A minibinder against a Myxococcales carrier domain-containing protein

The starting design was a 67-residue minibinder that laid its third and fifth helices against a mostly helical face of a carrier domain-containing protein from a Myxococcales bacterium. All structures and binding outcomes described here were predicted computationally, not measured.

Target sequence, possibly one domain of the protein: MPLKTGGGSSPERLAEIHSDLVMILRDHCELPGDWAPSTRLQADLGLDSMGLLNFALEVENHFQVFLNEPPDQPPETLREVAELVAQALDSLA

Starting design: PPFFENATVEEMKEYVRNHPEIEPEVMRPFFHNLKRDASPKEIEEFLEVLEEMGQTEYYELLKKLFQ

This is the structural model for those sequences.
Amino acid sequence: MPLKTGGGSSPERLAEIHSDLVMILRDHCELPGDWAPSTRLQADLGLDSMGLLNFALEVENHFQVFLNEPPDQPPETLREVAELVAQALDSLA
Amino acid sequence: PPFFENATVEEMKEYVRNHPEIEPEVMRPFFHNLKRDASPKEIEEFLEVLEEMGQTEYYELLKKLFQ
């Protein structure tokens, strides 16, 4: 979805991004599992500050984007990360 | 002002030399700067400074990402 869009992403695109996030967790974060979009990064996956940095950088590297989430609104769940990825991909247009 | 988001490789190296503890919120924009603008030599120089300063976790993380 490289073209500019007017906002949020389709459910199909978000599901594809989510599938990639699960793969990143498995392959680069040593967290294999069938993680649902509602999975919480800290409470469910147990990521500390270093783990959150690692995950964020691996996601940015995979999608070739920078996630510029507001510092007072960090994503809590994989769904929110996928939404940030979709927003960042849209900003490339 | 967003110093971290606009730091040159030399400024980032100087920061690491002067700060024994570095927050992830600093390292993330540093990674962005390296990815955006740095030559392979500059990336290696930054990694060497991390290693020299005992920043082992950051060193291993960035080394993995730039291989």
């Amino acid at each position: 979805m490289p073209l500019k869009t007017g906002g949020g992403s389709s459910p199909e695109r978000l599901a594809e991004i989510h599938s990639d996030l699960v793969m990143i967790l498995r392959d680069h974060c040593e967290l294999p599992g069938d993680w649902a979009p509602s999975t919480r990064l800290q409470a469910d996956l147990g990521l500390d500050s270093m783990g959150l940095l690692n995950f964020a950088l691996e996601v940015e590297n995979h999608f070739q984007v920078f996630l510029n989430e507001p510092p007072d609104q960090p994503p809590e769940t994989l769904r929110e990360v996928a939404e940030l990825v979709a927003q960042a991909l849209d900003s490339l247009a | 002002p967003p110093f971290f988001e606009n730091a040159t490789v030399e400024e980032m190296k100087e920061y690491v030399r002067n700060h024994p503890e570095i927050e992830p919120e600093v390292m993330r924009p540093f990674f962005h700067n390296l990815k955006r603008d740095a030559s392979p030599k500059e990336i290696e120089e930054f990694l060497e400074v991390l290693e020299e300063m005992g920043q082992t976790e950051y060193y291993e993380l960035l080394k993995k990402l730039f291989q």

The binder's Pro24, Phe31, Tyr58, Leu61 and Leu65 covered a hydrophobic strip formed by target Met50, Leu53 and Leu57. Around it, binder Arg28, His32, Lys35 and Lys64 met polar and acidic side chains.

The first variant, Tyr58Arg/Leu61Phe/Lys64Leu/Leu65His, replaced three residues lying on the strip and a lysine bonded to target His28, Asn54 and Glu58. The predicted loss was large. No reliable binding pose emerged, perhaps because polar groups now faced the strip while a hydrocarbon faced its polar rim.

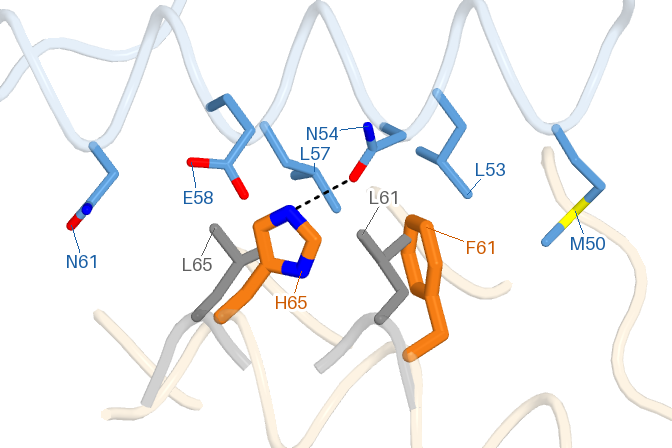
Leu61Phe and Leu65His are shown near target Leu53, Leu57 and Glu58, with old side chains gray, new ones orange and target residues blue. The close-ups each come from a single predicted structure, whose polar contacts are dashed; the text follows the consensus of the predictions, so the two can differ.

Pro24Thr/Tyr58Gln/Leu61Glu/Lys64Arg changed three residues touching target Leu53, along with the same lysine. It was far inferior by the score and could not be placed with confidence. Burying polar groups against the strip was probably costly.

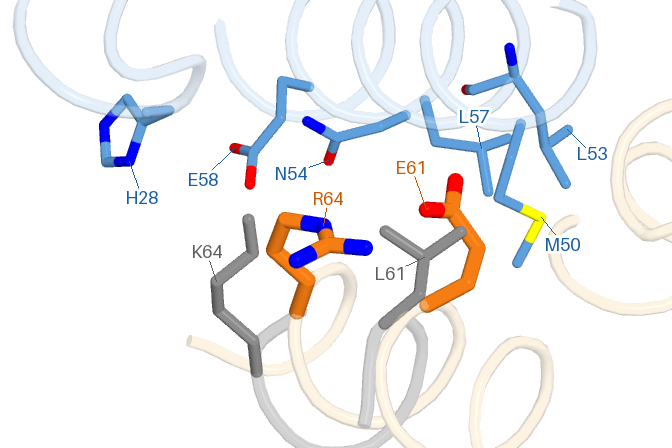
Leu61Glu and Lys64Arg are overlaid on the earlier pose, near target Leu53, Asn54 and Glu58.

Arg28Tyr/Lys64Asp exchanged residues that formed salt bridges, the arginine with target Glu60 and Glu69 and the lysine with target Glu58. The pair was predicted to be deleterious. The tyrosine lay against target Leu53 and Leu57 and hydrogen-bonded to Glu60, but the aspartate found no steady partner. Losing positive charge beside an acidic surface was a plausible cause.

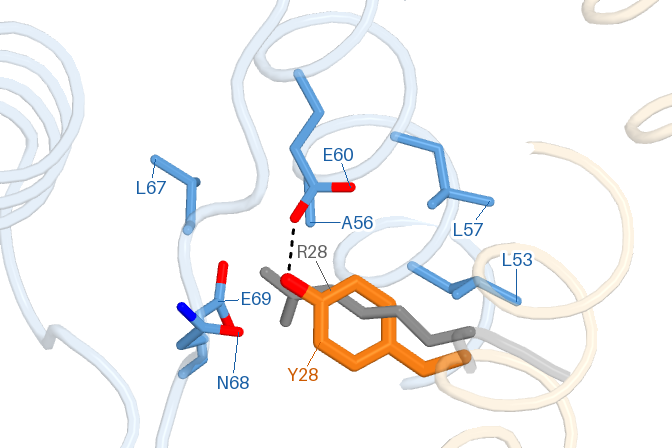
Arg28Tyr is shown with target Leu53, Leu57, Glu60 and Glu69.

Asn6Gly/Arg28Tyr/His32Arg/Leu65Arg altered a residue outside the interface, two partners of target Glu60, and a leucine resting on target Leu57, Glu58 and Asn61. A large predicted loss followed. The tyrosine sat much as before, while binder Arg32 bonded to target Asn68 instead of Glu60. Binder Arg65 paired with target Glu58, possibly disturbing binder Lys64, which lost its bond to target Asn54.

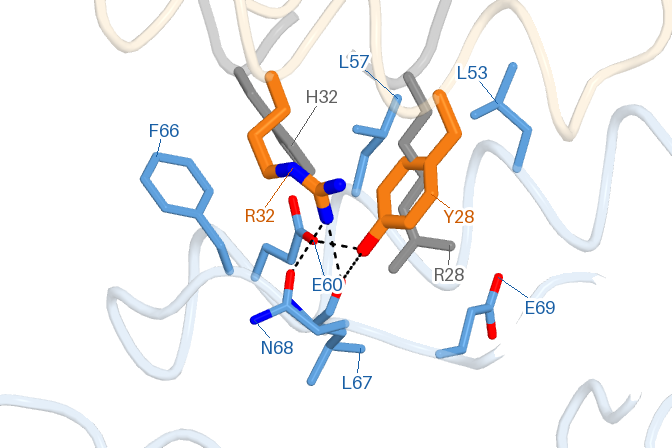
Arg28Tyr and His32Arg appear beside target Glu60, Phe66 and Asn68.

In Glu57Lys/Leu62Glu/Lys64Ala/Leu65Met, the old glutamate had touched target Met50, binder Leu62 had no steady contact, and the last two had met target Glu58. This variant scored far below the running best and gave no dependable pose. Removal of the lysine's bonds may have contributed.

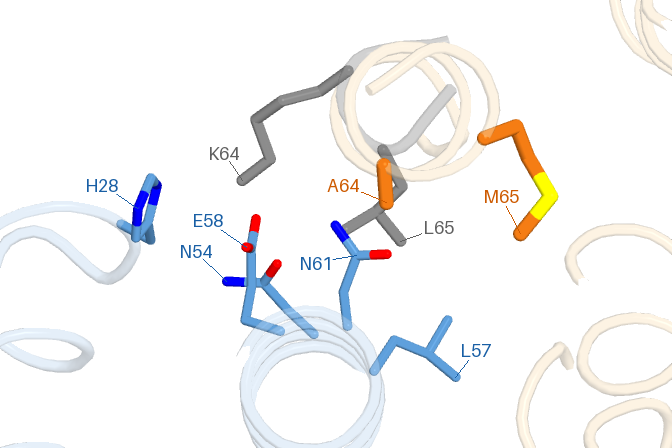
Lys64Ala and Leu65Met are superimposed on the earlier pose, near target Asn54, Leu57 and Glu58.

His32Arg/Leu65Ile replaced the histidine against target Glu60 and Phe66 and a leucine over target Leu57. The result was a predicted loss. The arginine kept Phe66, formed a salt bridge with Glu60 and bonded to the target's Leu67 backbone, while the isoleucine gave up target Asn61. These contacts did not readily explain the outcome.

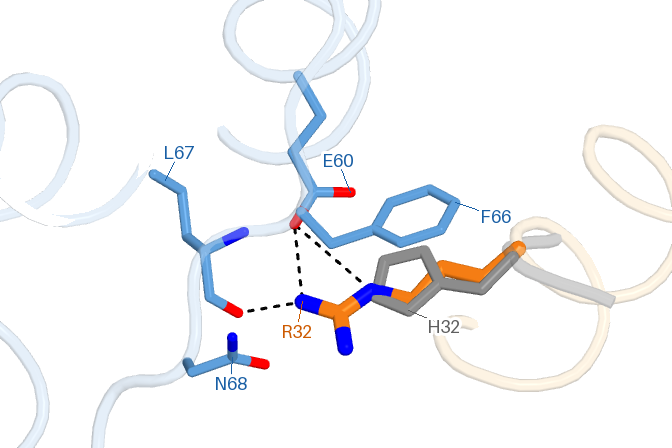
His32Arg is shown with target Glu60, Phe66 and Leu67.

Leu61His/Leu65Gln swapped two leucines that shared target Leu57. It was predicted to be strongly deleterious. The pose became uncertain, probably because polar side chains made poor cover for a hydrophobic surface.

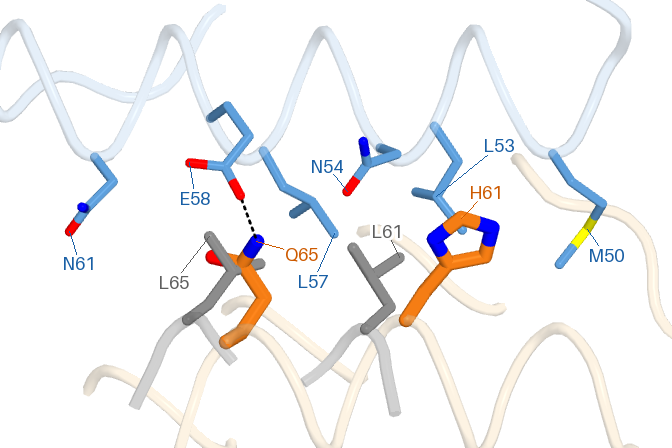
Leu61His and Leu65Gln appear near target Leu53, Leu57 and Asn61.

Pro24Ala/Phe31Leu/Tyr58Phe/Lys64Trp changed three contacts with the strip and the lysine at its rim. By the score it was far inferior, and its placement was unresolved. All the new residues were hydrophobic, suggesting that shape or polar bonding mattered too.

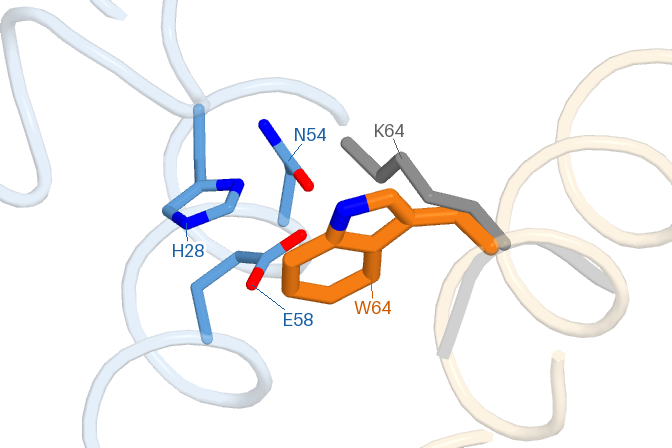
Lys64Trp is laid onto the earlier pose beside target His28, Asn54 and Glu58.

Pro24Ile/Met27Phe/Lys35Arg/Glu57Leu replaced two residues near target Leu53, a lysine bonded to target Asn61, and the glutamate on target Met50. It brought a predicted loss. The isoleucine added contact with Met50, and the arginine bonded instead to the target backbone at Glu60 and Val65. The contacts offered no clear cause.

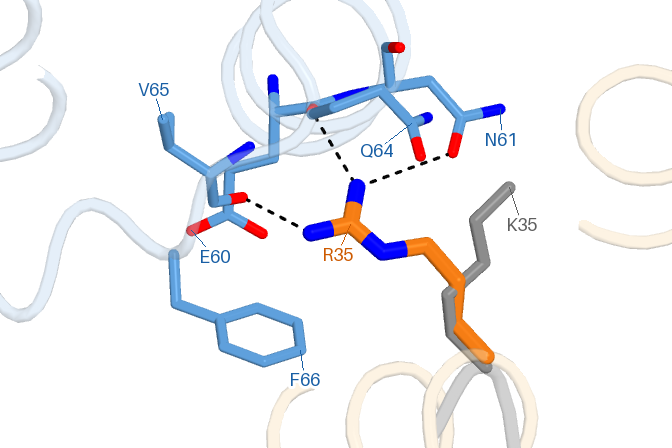
Lys35Arg is shown with target Glu60, Asn61, Val65 and Phe66.

Arg28His/Leu65Ile exchanged the arginine bridging target Glu60 and Glu69 and the leucine on target Leu57, Glu58 and Asn61. The pair was predicted to be beneficial and became the running best, so both swaps were carried forward. The histidine rested on target Leu53 and hydrogen-bonded to Glu60, while the isoleucine kept Leu57 and Glu58. A compact polar ring may have suited the edge of the strip, although neither swap was tested alone.

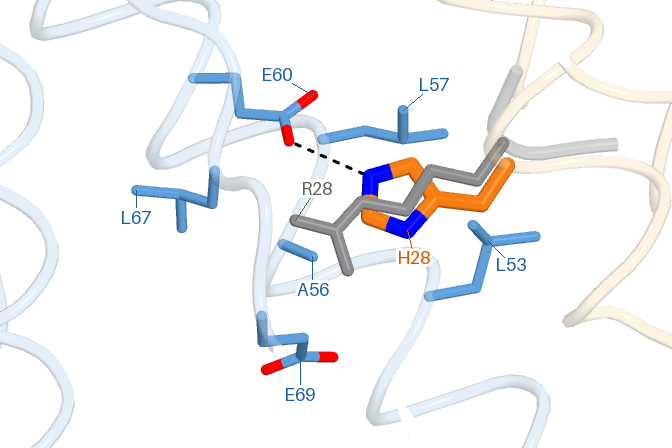
Arg28His appears beside target Leu53, Glu60 and Glu69.

His28Asn/Phe31Tyr/Leu62Phe/Lys64Met altered that new histidine, two residues near target Leu57, and the lysine paired with target Glu58. The outcome was a large predicted loss. Both aromatic rings met Leu57, but the asparagine and methionine only grazed the target, so lost polar bonds were a likely cause.

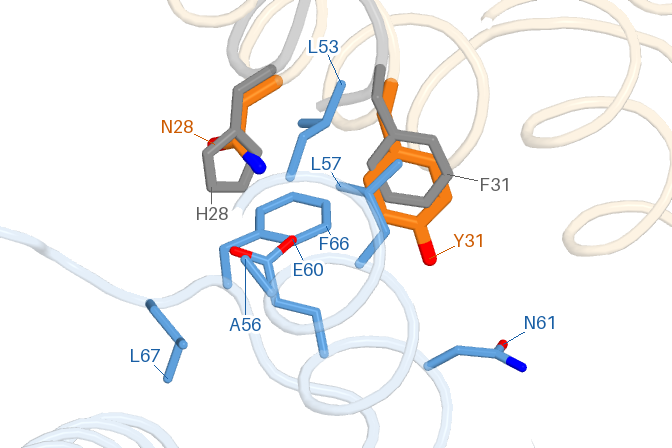
Binder swaps His28Asn and Phe31Tyr are shown with target Leu53, Leu57 and Glu60.

Pro24Ala/Leu61Tyr replaced the proline on target Ser49 and Leu53 and the leucine on target Leu53, Asn54 and Leu57. It scored far below the running best, with no trustworthy pose. The tyrosine may have been too bulky for this central site.

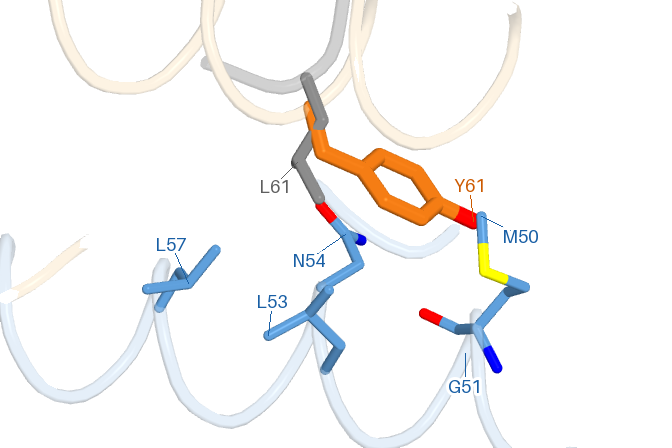
Leu61Tyr appears near target Met50, Leu53, Asn54 and Leu57.

Arg36Thr/Glu57Pro/Leu62Phe/Lys64Thr changed residues next to target Phe66, Met50, Leu57 and Glu58, respectively. The set was predicted to be deleterious. The first three positions still touched their partners, but binder Thr64 made no lasting contact, again suggesting a role for the lysine's reach and charge.

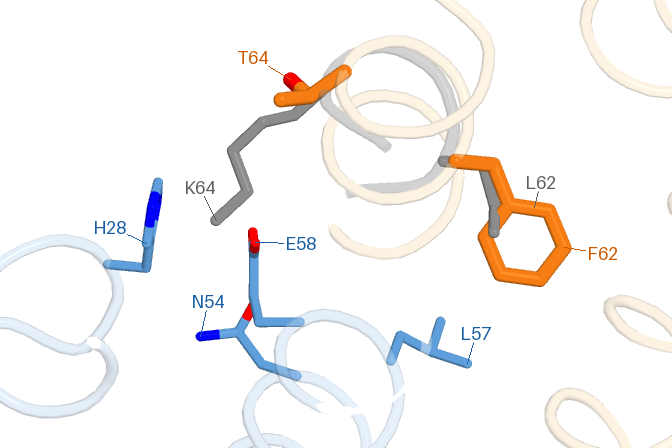
Lys64Thr and Leu62Phe are shown with target Asn54, Leu57 and Glu58.

Met27Val/Phe31Val/Arg36Lys/Leu61Pro exchanged three residues over target Leu53 and Leu57 and an arginine on target Phe66. It was predicted to be neutral and was not kept. The valines and lysine preserved their positions' contacts, whereas the proline merely brushed target Asn54, and hydrogen bonds to target Asn54 and Asn61 disappeared as one formed to target His28. The contacts did not explain this tolerance, particularly of a proline within a helix.

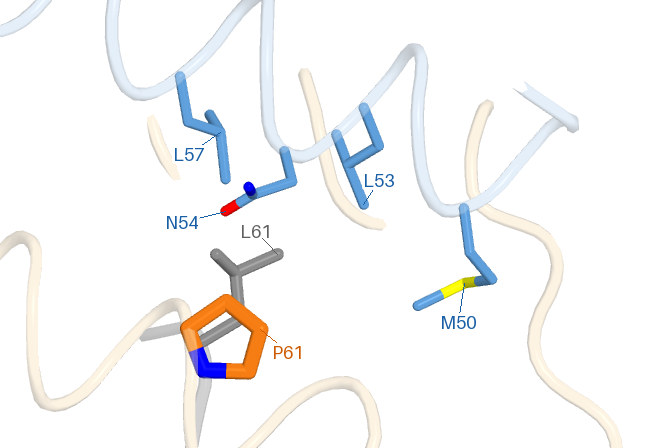
Leu61Pro appears beside target Leu53, Asn54 and Leu57.

Pro1Ser/Pro29Gly/His32Arg/Glu60Lys altered three binder residues without steady target contacts and the histidine on target Glu60 and Phe66. A predicted gain made it the running best. The arginine again formed a salt bridge with target Glu60, lay against Phe66 and bonded to the Leu67 backbone. Target Leu57 gained contact with binder His28 and lost it with binder Leu61. Since His32Arg had earlier accompanied losses, either it depended on its neighbors or the other swaps supplied the benefit, perhaps through added positive charge.

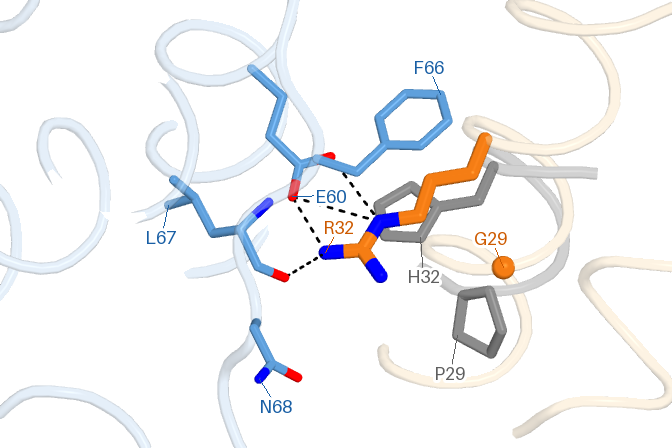
His32Arg and Pro29Gly are shown with target Glu60, Phe66 and Leu67.

Arg32Gln/Arg36Tyr/Glu57Ser/Tyr58Thr replaced two arginines on target Phe66 and two residues near target Met50. The predicted loss was large, and no pose could be assigned reliably. Removing a salt bridge and an aromatic ring may have loosened both ends of the interface.

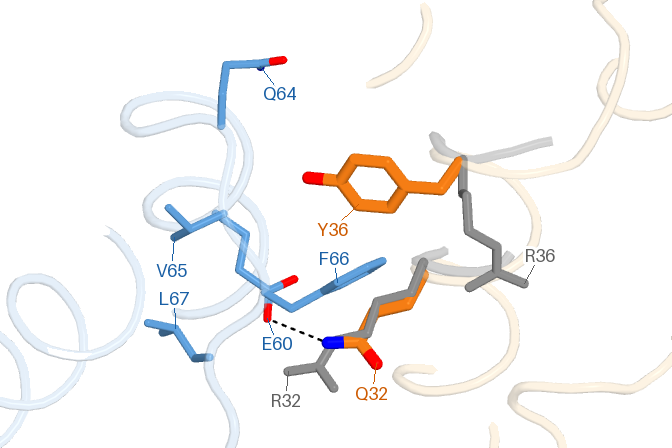
Arg32Gln and Arg36Tyr appear near target Glu60, Phe66 and Leu67.

The best design overall carried Pro1Ser/Arg28His/Pro29Gly/His32Arg/Glu60Lys/Leu65Ile. It was far superior to the start by the score, and its interface was predicted with confidence.

Final design: SPFFENATVEEMKEYVRNHPEIEPEVMHGFFRNLKRDASPKEIEEFLEVLEEMGQTEYYKLLKKIFQ

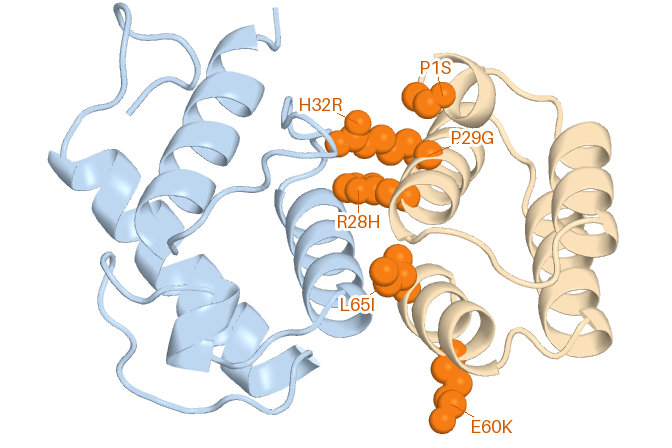
The final complex is shown with the target pale blue, the binder pale orange and side chains that differ from the start as orange spheres.

The predictions favored hydrophobic cover for target Met50, Leu53 and Leu57, supplied by binder Pro24, Met27, Phe31, Tyr58, Leu61 and Ile65. Around that cover they favored hydrogen-bond donors and positive charge: binder His28 and Arg32 together at target Glu60, binder Lys35 at target Asn61, binder Arg36 over target Phe66, and binder Lys64 at target His28, Asn54 and Glu58.

Because swaps always came in groups, the cautions were inferences. Every variant lacking binder Lys64 or Tyr58 gave a predicted loss. Smaller nonpolar residues were tolerated together at binder positions 27, 31 and 61, but the predictions argued against aromatic or polar side chains at 61 and polar or charged ones at 65.